Mutating a minibinder against an adenine-specific DNA methyltransferase

The target is a site-specific DNA-methyltransferase (adenine-specific): MSASKEPTKQMMESLHAKSNGAKYPKSPLRYPGGKARAVEIILRLIPGNIKELVSPFLGGGSVEIAAASLGVRVKGFDIFEPLVHFWQALKNDPEELVRRVRKYYPLPKEKFYELQKASIDDPMESGAIFYVLNRSSFSGATLSGGMGPGHLRFTESSISYLSQFKAPSLSVDFGDFHEVIPASNAFMYLDPPYLIRDSLYGRKGDTHKGFDHAGLCELLKKREAWILSYNNCPEIMEMYSGHQMIVPEWAYGMANDKKSRELLILSKDISSSQPPTQPNLFS

The starting minibinder has 67 residues: MTLNFTITYPYRDERGRPRHLRLIRRGTTTRVYLGDREPLRVEDMTERQREAFEKARRIAARISGED

Predicted complex (target, then binder):
């Protein structure tokens, strides 16, 4: 029996289509990108007949969008409210979202910084401003970064893509992973904030409370059915010792200028589980 | 189609001690190491190493789209 679930015919064709371009719909957001091949690896590791995928750290949603495009129902969560507002606006009223986004295009530098400081009560406007800042910031550092050079990523094309984007089986809600993970037995894909070893200048160990890496590890070790994406660093490798780990080579071959590489960590059941027996085009 | 990757697969040896194998895939070539750097040939594998190797090979096949 094959180790991975045999994809449906549609899934197989999607995985191999457009090898010279995007195999999956692209995220409308700028998040750490260039993961096209990592997405493929991750999807191939997910059991083939799951009906639901839970993603507690949705972010830009590259893996989640790809899974949804293949027919998986994806429940995405994030604790950053403006991000959640964006996704909900895009799903519920994309035309209004586009109208609000266009009001800021083209974005002057002074307005960029004004929007960064704005307090926004309206969820639709909050989502629109999140998108504008995300596309206009250097490397997607929406609330903390400077404006990127020449508006390279906030363009007529990027805005038009919002009108074209479809992910009907993706839903997004606000959620803290401490509550999301225990509440579901579904297969999970987790892409938490990276642990930066070089930034472990322990001078601010108490200020490192921005993300509870140890709590996440504790929760994941109590369950099965997950794939975890982290930066490839010794501290993470030690924290998850005893788990299978995969280092995709494209990530480091292309990103050698960044030094960091991606690490995929698997729950222990993945190596010992067999894909479900199922009729498919390759039986 | 051609995927390059490294798998680190943990196992316990005959004395119960934690060990790992590294399986490195480049194109169609697969190399196996005991621990991080010691080349390990299939004919030289212990039973525990062979079990771990077969599990790692299944993961590699799933990643590569091979059955």
């Amino acid at each position: 029996m094959s180790a991975s679930k045999e994809p449906t015919k549609q899934m197989m064709e999607s995985l191999h289509a457009k090898s010279n371009g995007a195999k999956y719909p692209k995220s409308p957001l700028r998040y750490p990108g260039g993961k096209a091949r990592a997405v493929e690896i991750i999807l191939r590791l997910i059991p083939g007949n799951i009906k639901e995928l839970v993603s507690p750290f949705l972010g830009g949603g590259s893996v989640e969008i790809a899974a949804a495009s293949l027919g998986v129902r994806v429940k995405g969560f994030d604790i950053f409210e403006p991000l959640v507002h964006f996704w909900q606006a895009l799903k519920n009223d994309p035309e209004e979202l586009v109208r609000r986004v266009r009001k800021y295009y083209p974005l002057p530098k002074e307005k960029f910084y004004e929007l960064q400081k704005a307090s926004i009560d309206d969820p639709m406007e909050s989502g629109a401003i999140f998108y504008v800042l995300n596309r206009s910031s250097f490397s997607g550092a929406t609330l903390s970064g400077g404006m990127g050079p020449g508006h390279l990523r906030f363009t007529e094309s990027s805005i038009s893509y919002l009108s074209q984007f479809k992910a009907p089986s993706l839903s997004v809600d606000f959620g803290d992973f401490h509550e999301v993970i225990p509440a579901s037995n579904a297969f999970m894909y987790l892409d938490p904030p990276y642990l930066i070893r070089d930034s472990l200048y322990g001078r601010k160990g108490d200020t490192h409370k921005g993300f509870d890496h140890a709590g996440l590890c504790e929760l994941l070790k109590k369950r099965e059915a997950w794939i975890l994406s982290y930066n490839n660093c010794p501290e993470i490798m030690e924290m998850y010792s005893g788990h299978q780990m995969i280092v995709p080579e494209w990530a480091y071959g292309m990103a050698n200028d960044k030094k960091s590489r991606e690490l995929l960590i698997l729950s222990k059941d993945i190596s010992s589980s067999q894909p479900p027996t199922q009729p498919n085009l390759f039986s | 189609m051609t995927l390059n990757f490294t798998i680190t697969y943990p196992y316990r040896d005959e004395r119960g001690r934690p060990r790992h194998l590294r399986l490195i895939r480049r194109g169609t070539t697969t190399r196996v190491y005991l621990g991080d750097r010691e080349p390990l040939r299939v004919e030289d594998m212990t039973e525990r190493q062979r079990e771990a190797f077969e599990k790692a090979r299944r993961i590699a096949a799933r990643i590569s789209g091979e059955d």

The site combines a target strand, around Met245 to Pro248, with a helical surface bearing Ile41, Arg44, Leu45, Ile270 and Ser271. Binder residues Asn4, Thr6 and Thr8 pair their backbones with target Glu249, Val247 and Met245, respectively, while a binder helix presents Ile59, Arg62 and Ile63 to the helical surface.

All structures and binding effects here are computed, not measured. Each trial mutates the template, meaning the best design so far.

Trial 1 makes Leu3→Tyr and Phe5→Gly. Leu3 rests on target Ile41, and Phe5 grazes the target strand. The prediction is a far worse binder. Tyr3 reaches target Trp250, but the pose shifts and the strand pairing slips by two residues, putting Thr6 opposite target Glu249 and Thr8 opposite Val247. Flexible glycine may destabilize the strand, though neither mutation is tested alone.

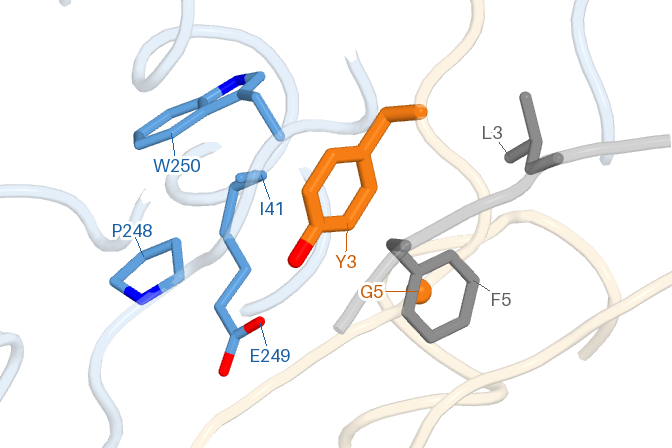
Leu3→Tyr and Phe5→Gly, with the old binder overlaid on the new pose, old side chains gray, new ones orange, and target Ile41, Pro248, Glu249 and Trp250 blue. Here and below, any dashes link polar atoms that lie close in one sampled model; the text goes by what most predictions agree on, which may be fewer bonds.

Trial 2 makes Ile7→Val, where the isoleucine brushes target Met245 and Ile246. With this mutation, the modelled binder appears to bind less tightly. Val7 meets target Gln244, and binder Leu3 and Ile59 add contacts, so the contacts do not explain the loss.

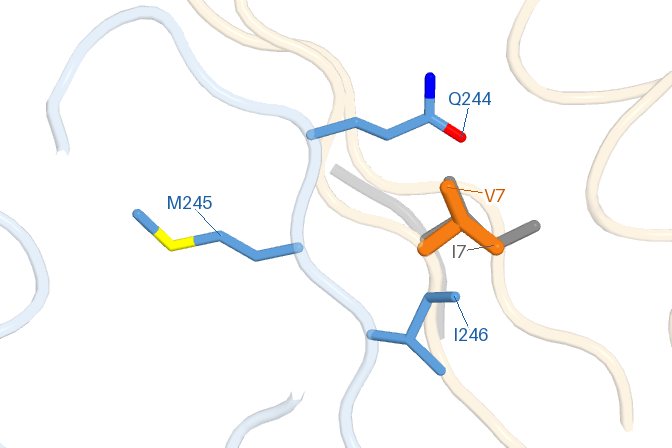
Ile7→Val beside target Gln244, Met245 and Ile246.

Trial 3 evaluates Thr8→Ile, at a residue that meets target Met245 through its backbone. The computed call is favorable. Ile8 keeps that hydrogen bond and lays its side chain against the methionine. Isoleucine shares threonine's strand-friendly branching, and its larger nonpolar surface probably suits this neighbor better. The template now carries Ile8.

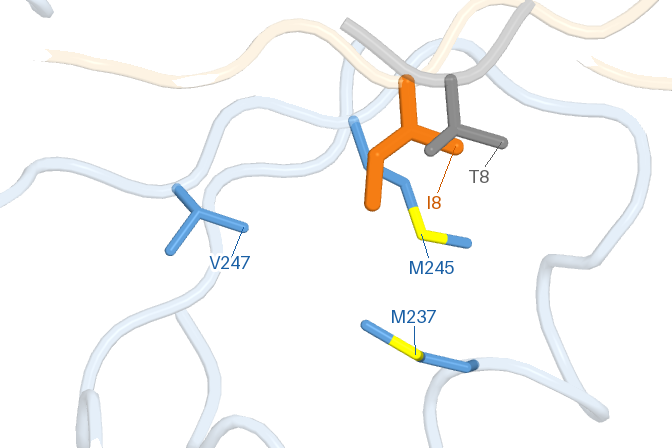
Thr8→Ile beside target Met237, Met245 and Val247.

Trial 4 combines Ile8→Val and Arg26→Met. Ile8 lies against target Met245, and Arg26 forms a salt bridge with target Glu249. Once both are made, the binder is expected to grip more loosely than the template. Val8 keeps only the backbone bond, and Met26 touches Glu249 without pairing its charge. Either loss could be responsible.

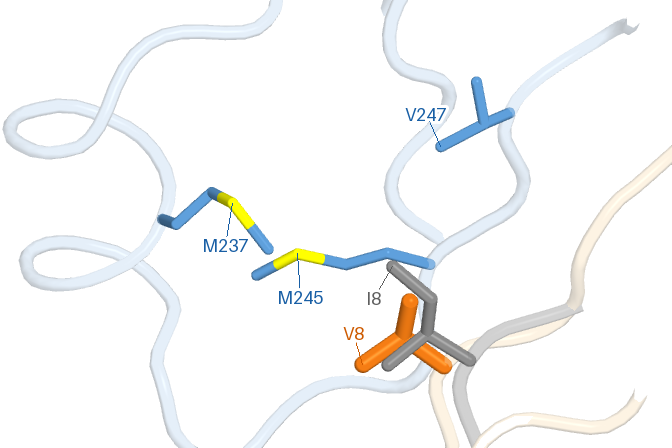
Ile8→Val beside target Met237, Met245 and Val247.

Trial 5 makes Asn4→Phe and Phe5→Met. Asn4 pairs with the backbone of target Glu249, while Phe5 skims Ile41 and the target strand. The prediction is essentially no change in binding. Phe4 keeps the pairing and meets target Ala251, Met5 only grazes Val247, and the binder's first two residues engage target Trp250 to Tyr252. Binder Ile59 and Ile63 lose interactions, perhaps offsetting these gains. The template stays.

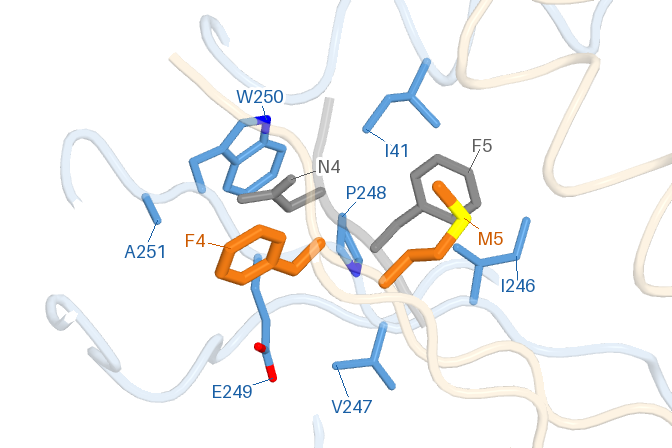
Asn4→Phe and Phe5→Met near target Ile41 and Ile246 through Ala251.

Trial 6 combines Leu3→Phe and Ile7→Val. In this template, Leu3 contacts target Glu40 and Ile41, and Ile7 contacts target Gln244. With both mutations, the modelled binder appears to bind more tightly. Phe3 spans target Arg37, Glu40 and Ile41, while Val7 hardly reaches the target. The ring's wider coverage of the helix is the likelier cause, since Val7 alone was unfavorable, although in an earlier template. Both mutations are carried forward.

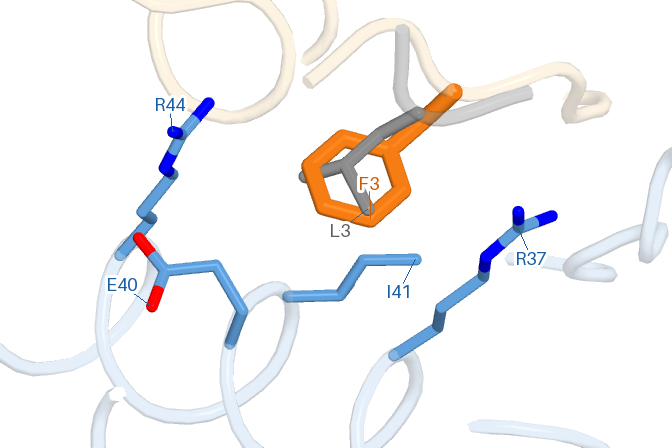
Leu3→Phe beside target Arg37, Glu40, Ile41 and Arg44.

Trial 7 evaluates Asn4→Asp with Ile63→Pro. Asn4 pairs with target Glu249. Ile63 nestles among target Ile41, Leu45 and Ile246, and its backbone hydrogen-bonds to Arg44. The computed call is strongly unfavorable. Asp4 preserves the pairing, but Pro63 loses Ile246 and the Arg44 bond. Proline plausibly distorts the helix and covers less of this hydrophobic patch, though placing Asp4 near the acidic Glu249 may also hurt.

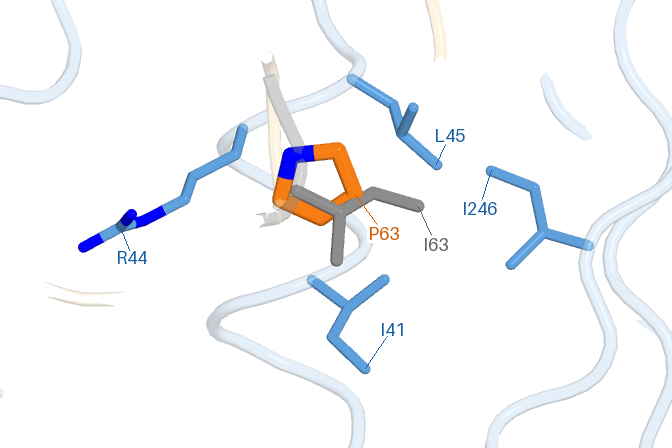
Ile63→Pro among target Ile41, Arg44, Leu45 and Ile246.

Trial 8 makes Pro10→Ser and Ile63→Glu. Pro10 leans on target Gly242, His243 and Gln244, and Ile63 occupies the hydrophobic patch. Once these are made, the predicted grip is far looser than the template's. Ser10 trades packing for hydrogen bonds to target Ser241 and Gly242. Glu63 stays on the patch but loses the Arg44 bond, and binder Phe3 leaves Ile41. A charge among nonpolar side chains is probably costly, but the serine may share the blame.

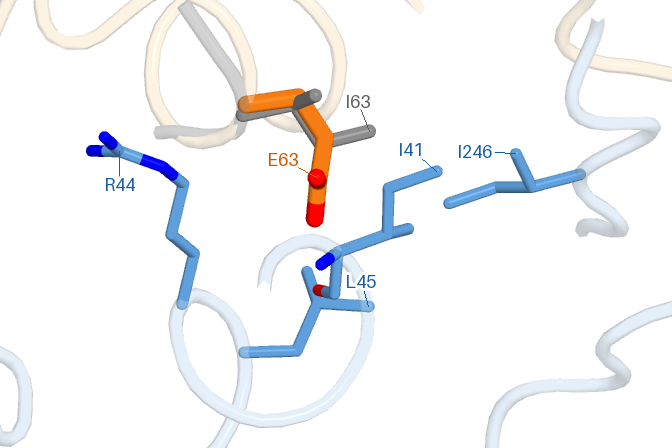
Ile63→Glu among target Ile41, Arg44, Leu45 and Ile246.

Trial 9 makes Arg62→Glu. The arginine lies along target Leu45 and hydrogen-bonds to the backbones of Leu45 and Ile270. The prediction is a worse binder. Glu62 bonds to target Asn280 instead, and binder Arg58 loses its bond to target Ser271. The likely reason is that glutamate cannot donate hydrogen bonds to backbone carbonyls as arginine does.

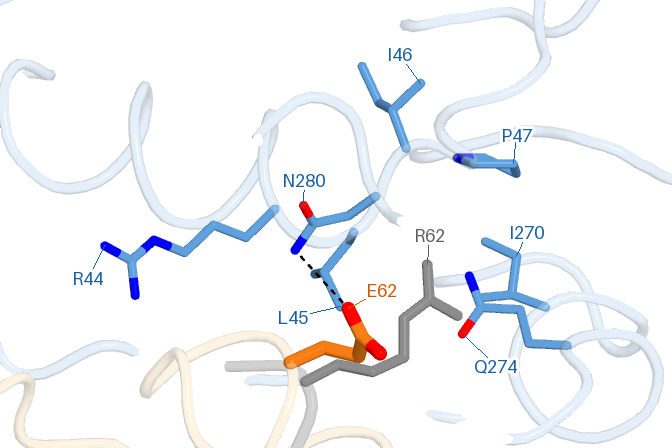
Arg62→Glu near target Arg44, Leu45, Ile270 and Asn280.

Trial 10 makes Ile59→Tyr, at a residue touching target Gln244, Ile246, Leu266 and Ser271. With tyrosine, the modelled binder appears to bind less tightly. Tyr59 meets target Leu45, Gln244 and Ile270 in a shifted pose, and binder Arg58 and Arg62 lose their bonds to the target backbone. The ring seems too bulky to let the helix sit as before.

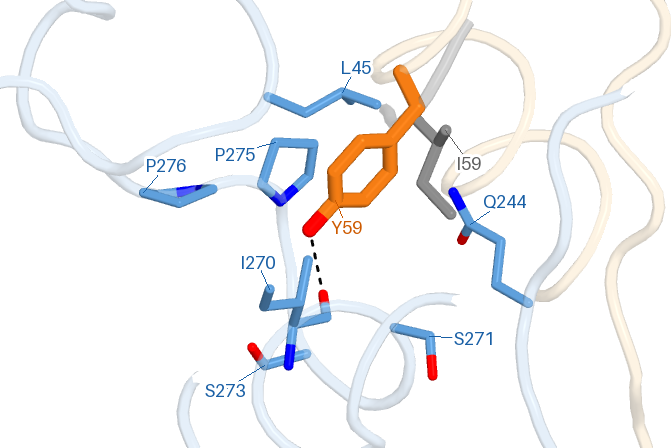
Ile59→Tyr near target Leu45, Gln244, Ile270 and Ser271.

Trial 11 evaluates Ile8→Phe with Ile63→Phe. Ile8 pairs with target Met245, and Ile63 contacts target Ile41, Leu45 and Ile246. The computed call is strongly unfavorable. Yet Phe8 spreads across target Met237, Met245 and Val247, and Phe63 additionally reaches Pro248, Trp250 and Leu264. Binder Phe3 and Ile59 each swap a partner, which may signal crowding, but the contacts do not explain so large a loss. Touching more of the target need not mean fitting it better.

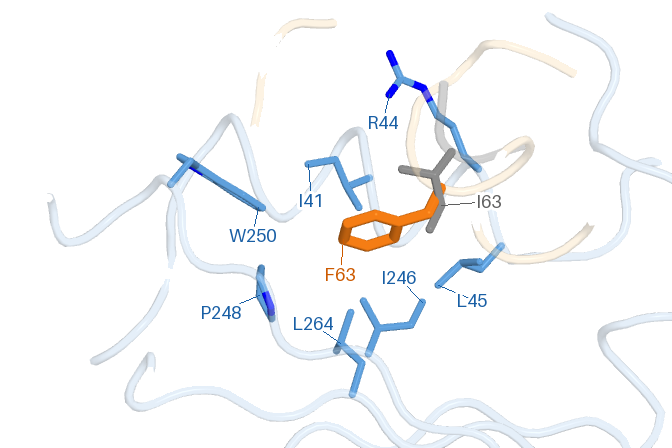
Ile63→Phe among target Ile41, Leu45, Ile246, Pro248, Trp250 and Leu264.

Trial 12 makes Thr6→Asp, where the threonine pairs with the backbone of target Val247. Once it is made, the binder is expected to grip about as tightly as the template, which is kept. Asp6 forms the same bond, suggesting that this position works mainly through its backbone.

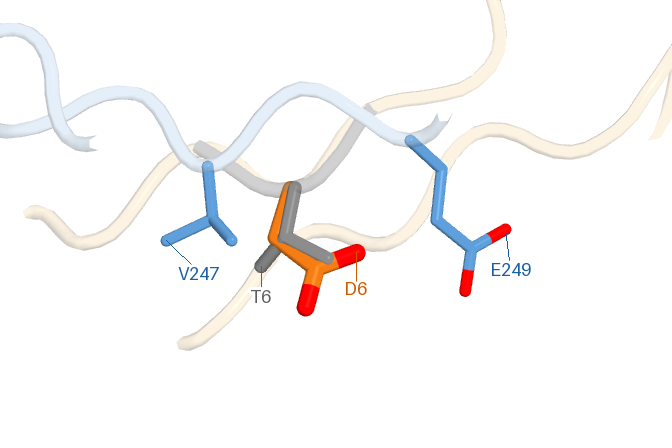
Thr6→Asp beside target Val247 and Glu249.

Trial 13 makes Ser64→Asn, at a residue in glancing contact with target Arg44. The prediction is no appreciable change in binding, and the template stays. Asn64 is just as peripheral, which probably explains why exchanging these polar side chains matters little.

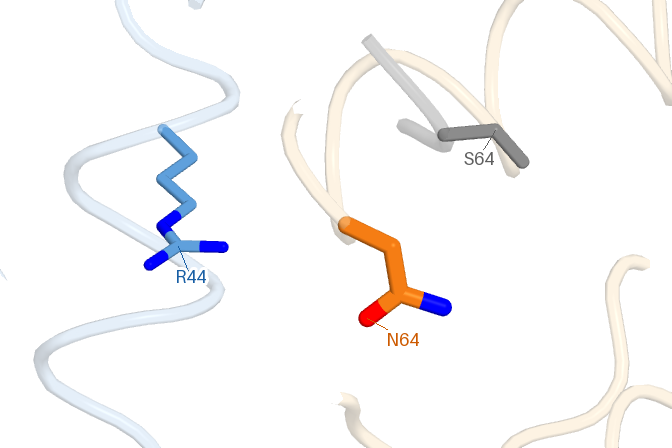
Ser64→Asn beside target Arg44.

Trial 14 combines Val7→Leu and Arg62→Gln. Val7 brushes target Met245, while Arg62 bridges the backbones of target Leu45 and Ile270. With both, the modelled binder appears to bind less tightly. Leu7 makes only faint contacts, Gln62 bonds to the backbone of target Arg44 instead, and binder Arg58 again releases Ser271. Shorter, neutral glutamine may be unable to form the bridge, though leucine's effect is not separated.

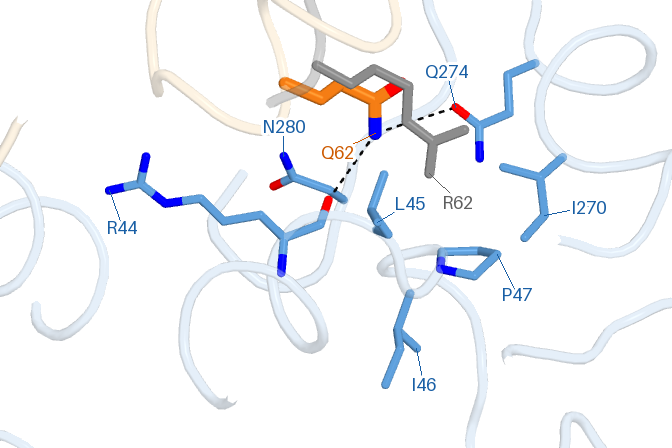
Arg62→Gln near target Arg44, Leu45 and Ile270.

Trial 15 evaluates Tyr9→Gln with Lys55→Glu. Tyr9 rests on target Gln244 and hydrogen-bonds to Ser271, which Lys55 scarcely reaches. The computed call is favorable. Gln9 hydrogen-bonds to Gln244, while Glu55 bonds to Ser271 and also makes a backbone-mediated bond with Gln244. Binder Phe5 and Val7 settle against target Ile246 as Ile59 leaves it, and Ile8 gains Val247. The polar network may seat the strand more snugly, but neither mutation can be credited alone. Both enter the template.

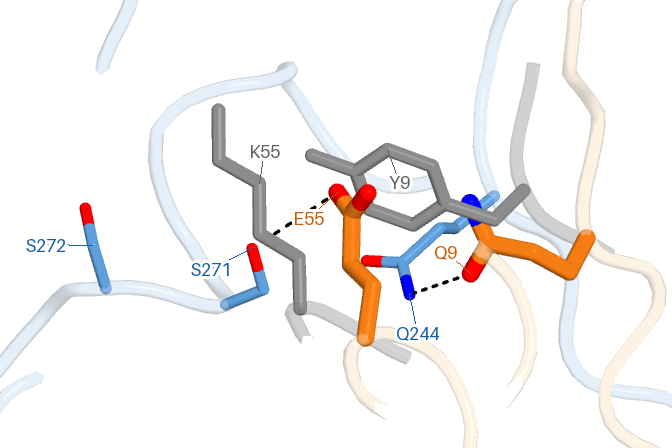
Tyr9→Gln and Lys55→Glu beside target Gln244, Ser271 and Ser272.

Trial 16 makes Arg62→Lys and Ile63→Met. Arg62 now bonds to the backbones of target Leu45, Ile270 and Ser273, and Ile63 sits on the hydrophobic patch. Once both are made, the binder is expected to grip more loosely than the template. Met63 retains isoleucine's partners, but Lys62 loses the hydrogen bonds, and binder Glu55 loses its bond to Ser271. Lysine's single amino group probably cannot replace arginine's broad array of donors, although methionine may contribute.

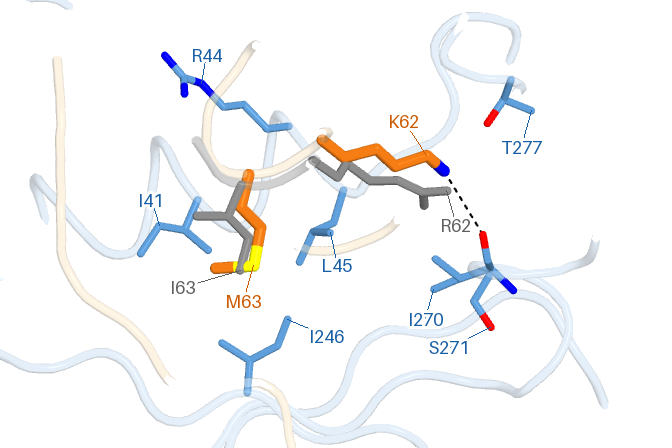
Arg62→Lys and Ile63→Met near target Ile41, Arg44, Leu45, Ile246 and Ile270.

The best design comes from trial 15 and carries Leu3→Phe, Ile7→Val, Thr8→Ile, Tyr9→Gln and Lys55→Glu. It is predicted to bind far better than the start, with a confidently modelled interface.

Its sequence is: MTFNFTVIQPYRDERGRPRHLRLIRRGTTTRVYLGDREPLRVEDMTERQREAFEEARRIAARISGED

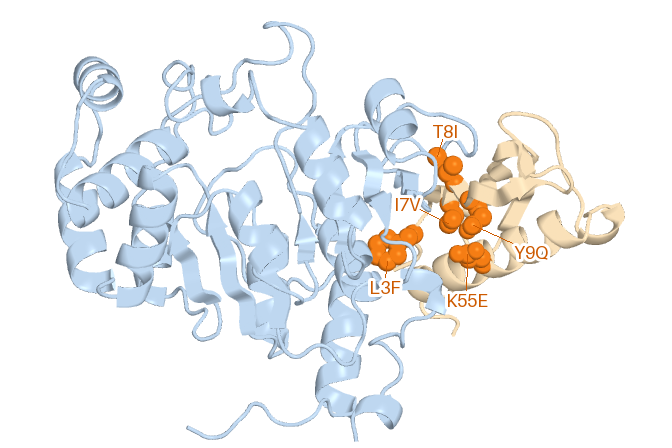
The final complex, with the target pale blue, the binder pale orange, and side chains that differ from the start as orange spheres.

The predictions favor a binder whose positions 4, 6 and 8 pair in register with target Glu249, Val247 and Met245. Position 6 tolerates aspartate, while position 8 benefits from isoleucine against Met245. Around this strand, they favor phenylalanine at 3 on the target helix and the polar pair Gln9 and Glu55 at target Gln244 and Ser271, although these preferences come from double mutations.

On the binder helix, they favor isoleucine at 59 and 63 for the hydrophobic surface around target Leu45, and arginine at 62 to donate hydrogen bonds to the target backbone. The clearest things to avoid are tyrosine at 59 and glutamate at 62. Double mutations also caution against glycine at 5, losing the Arg26 salt bridge, glutamine or lysine at 62, and especially proline, a negative charge or a bulky ring at 63.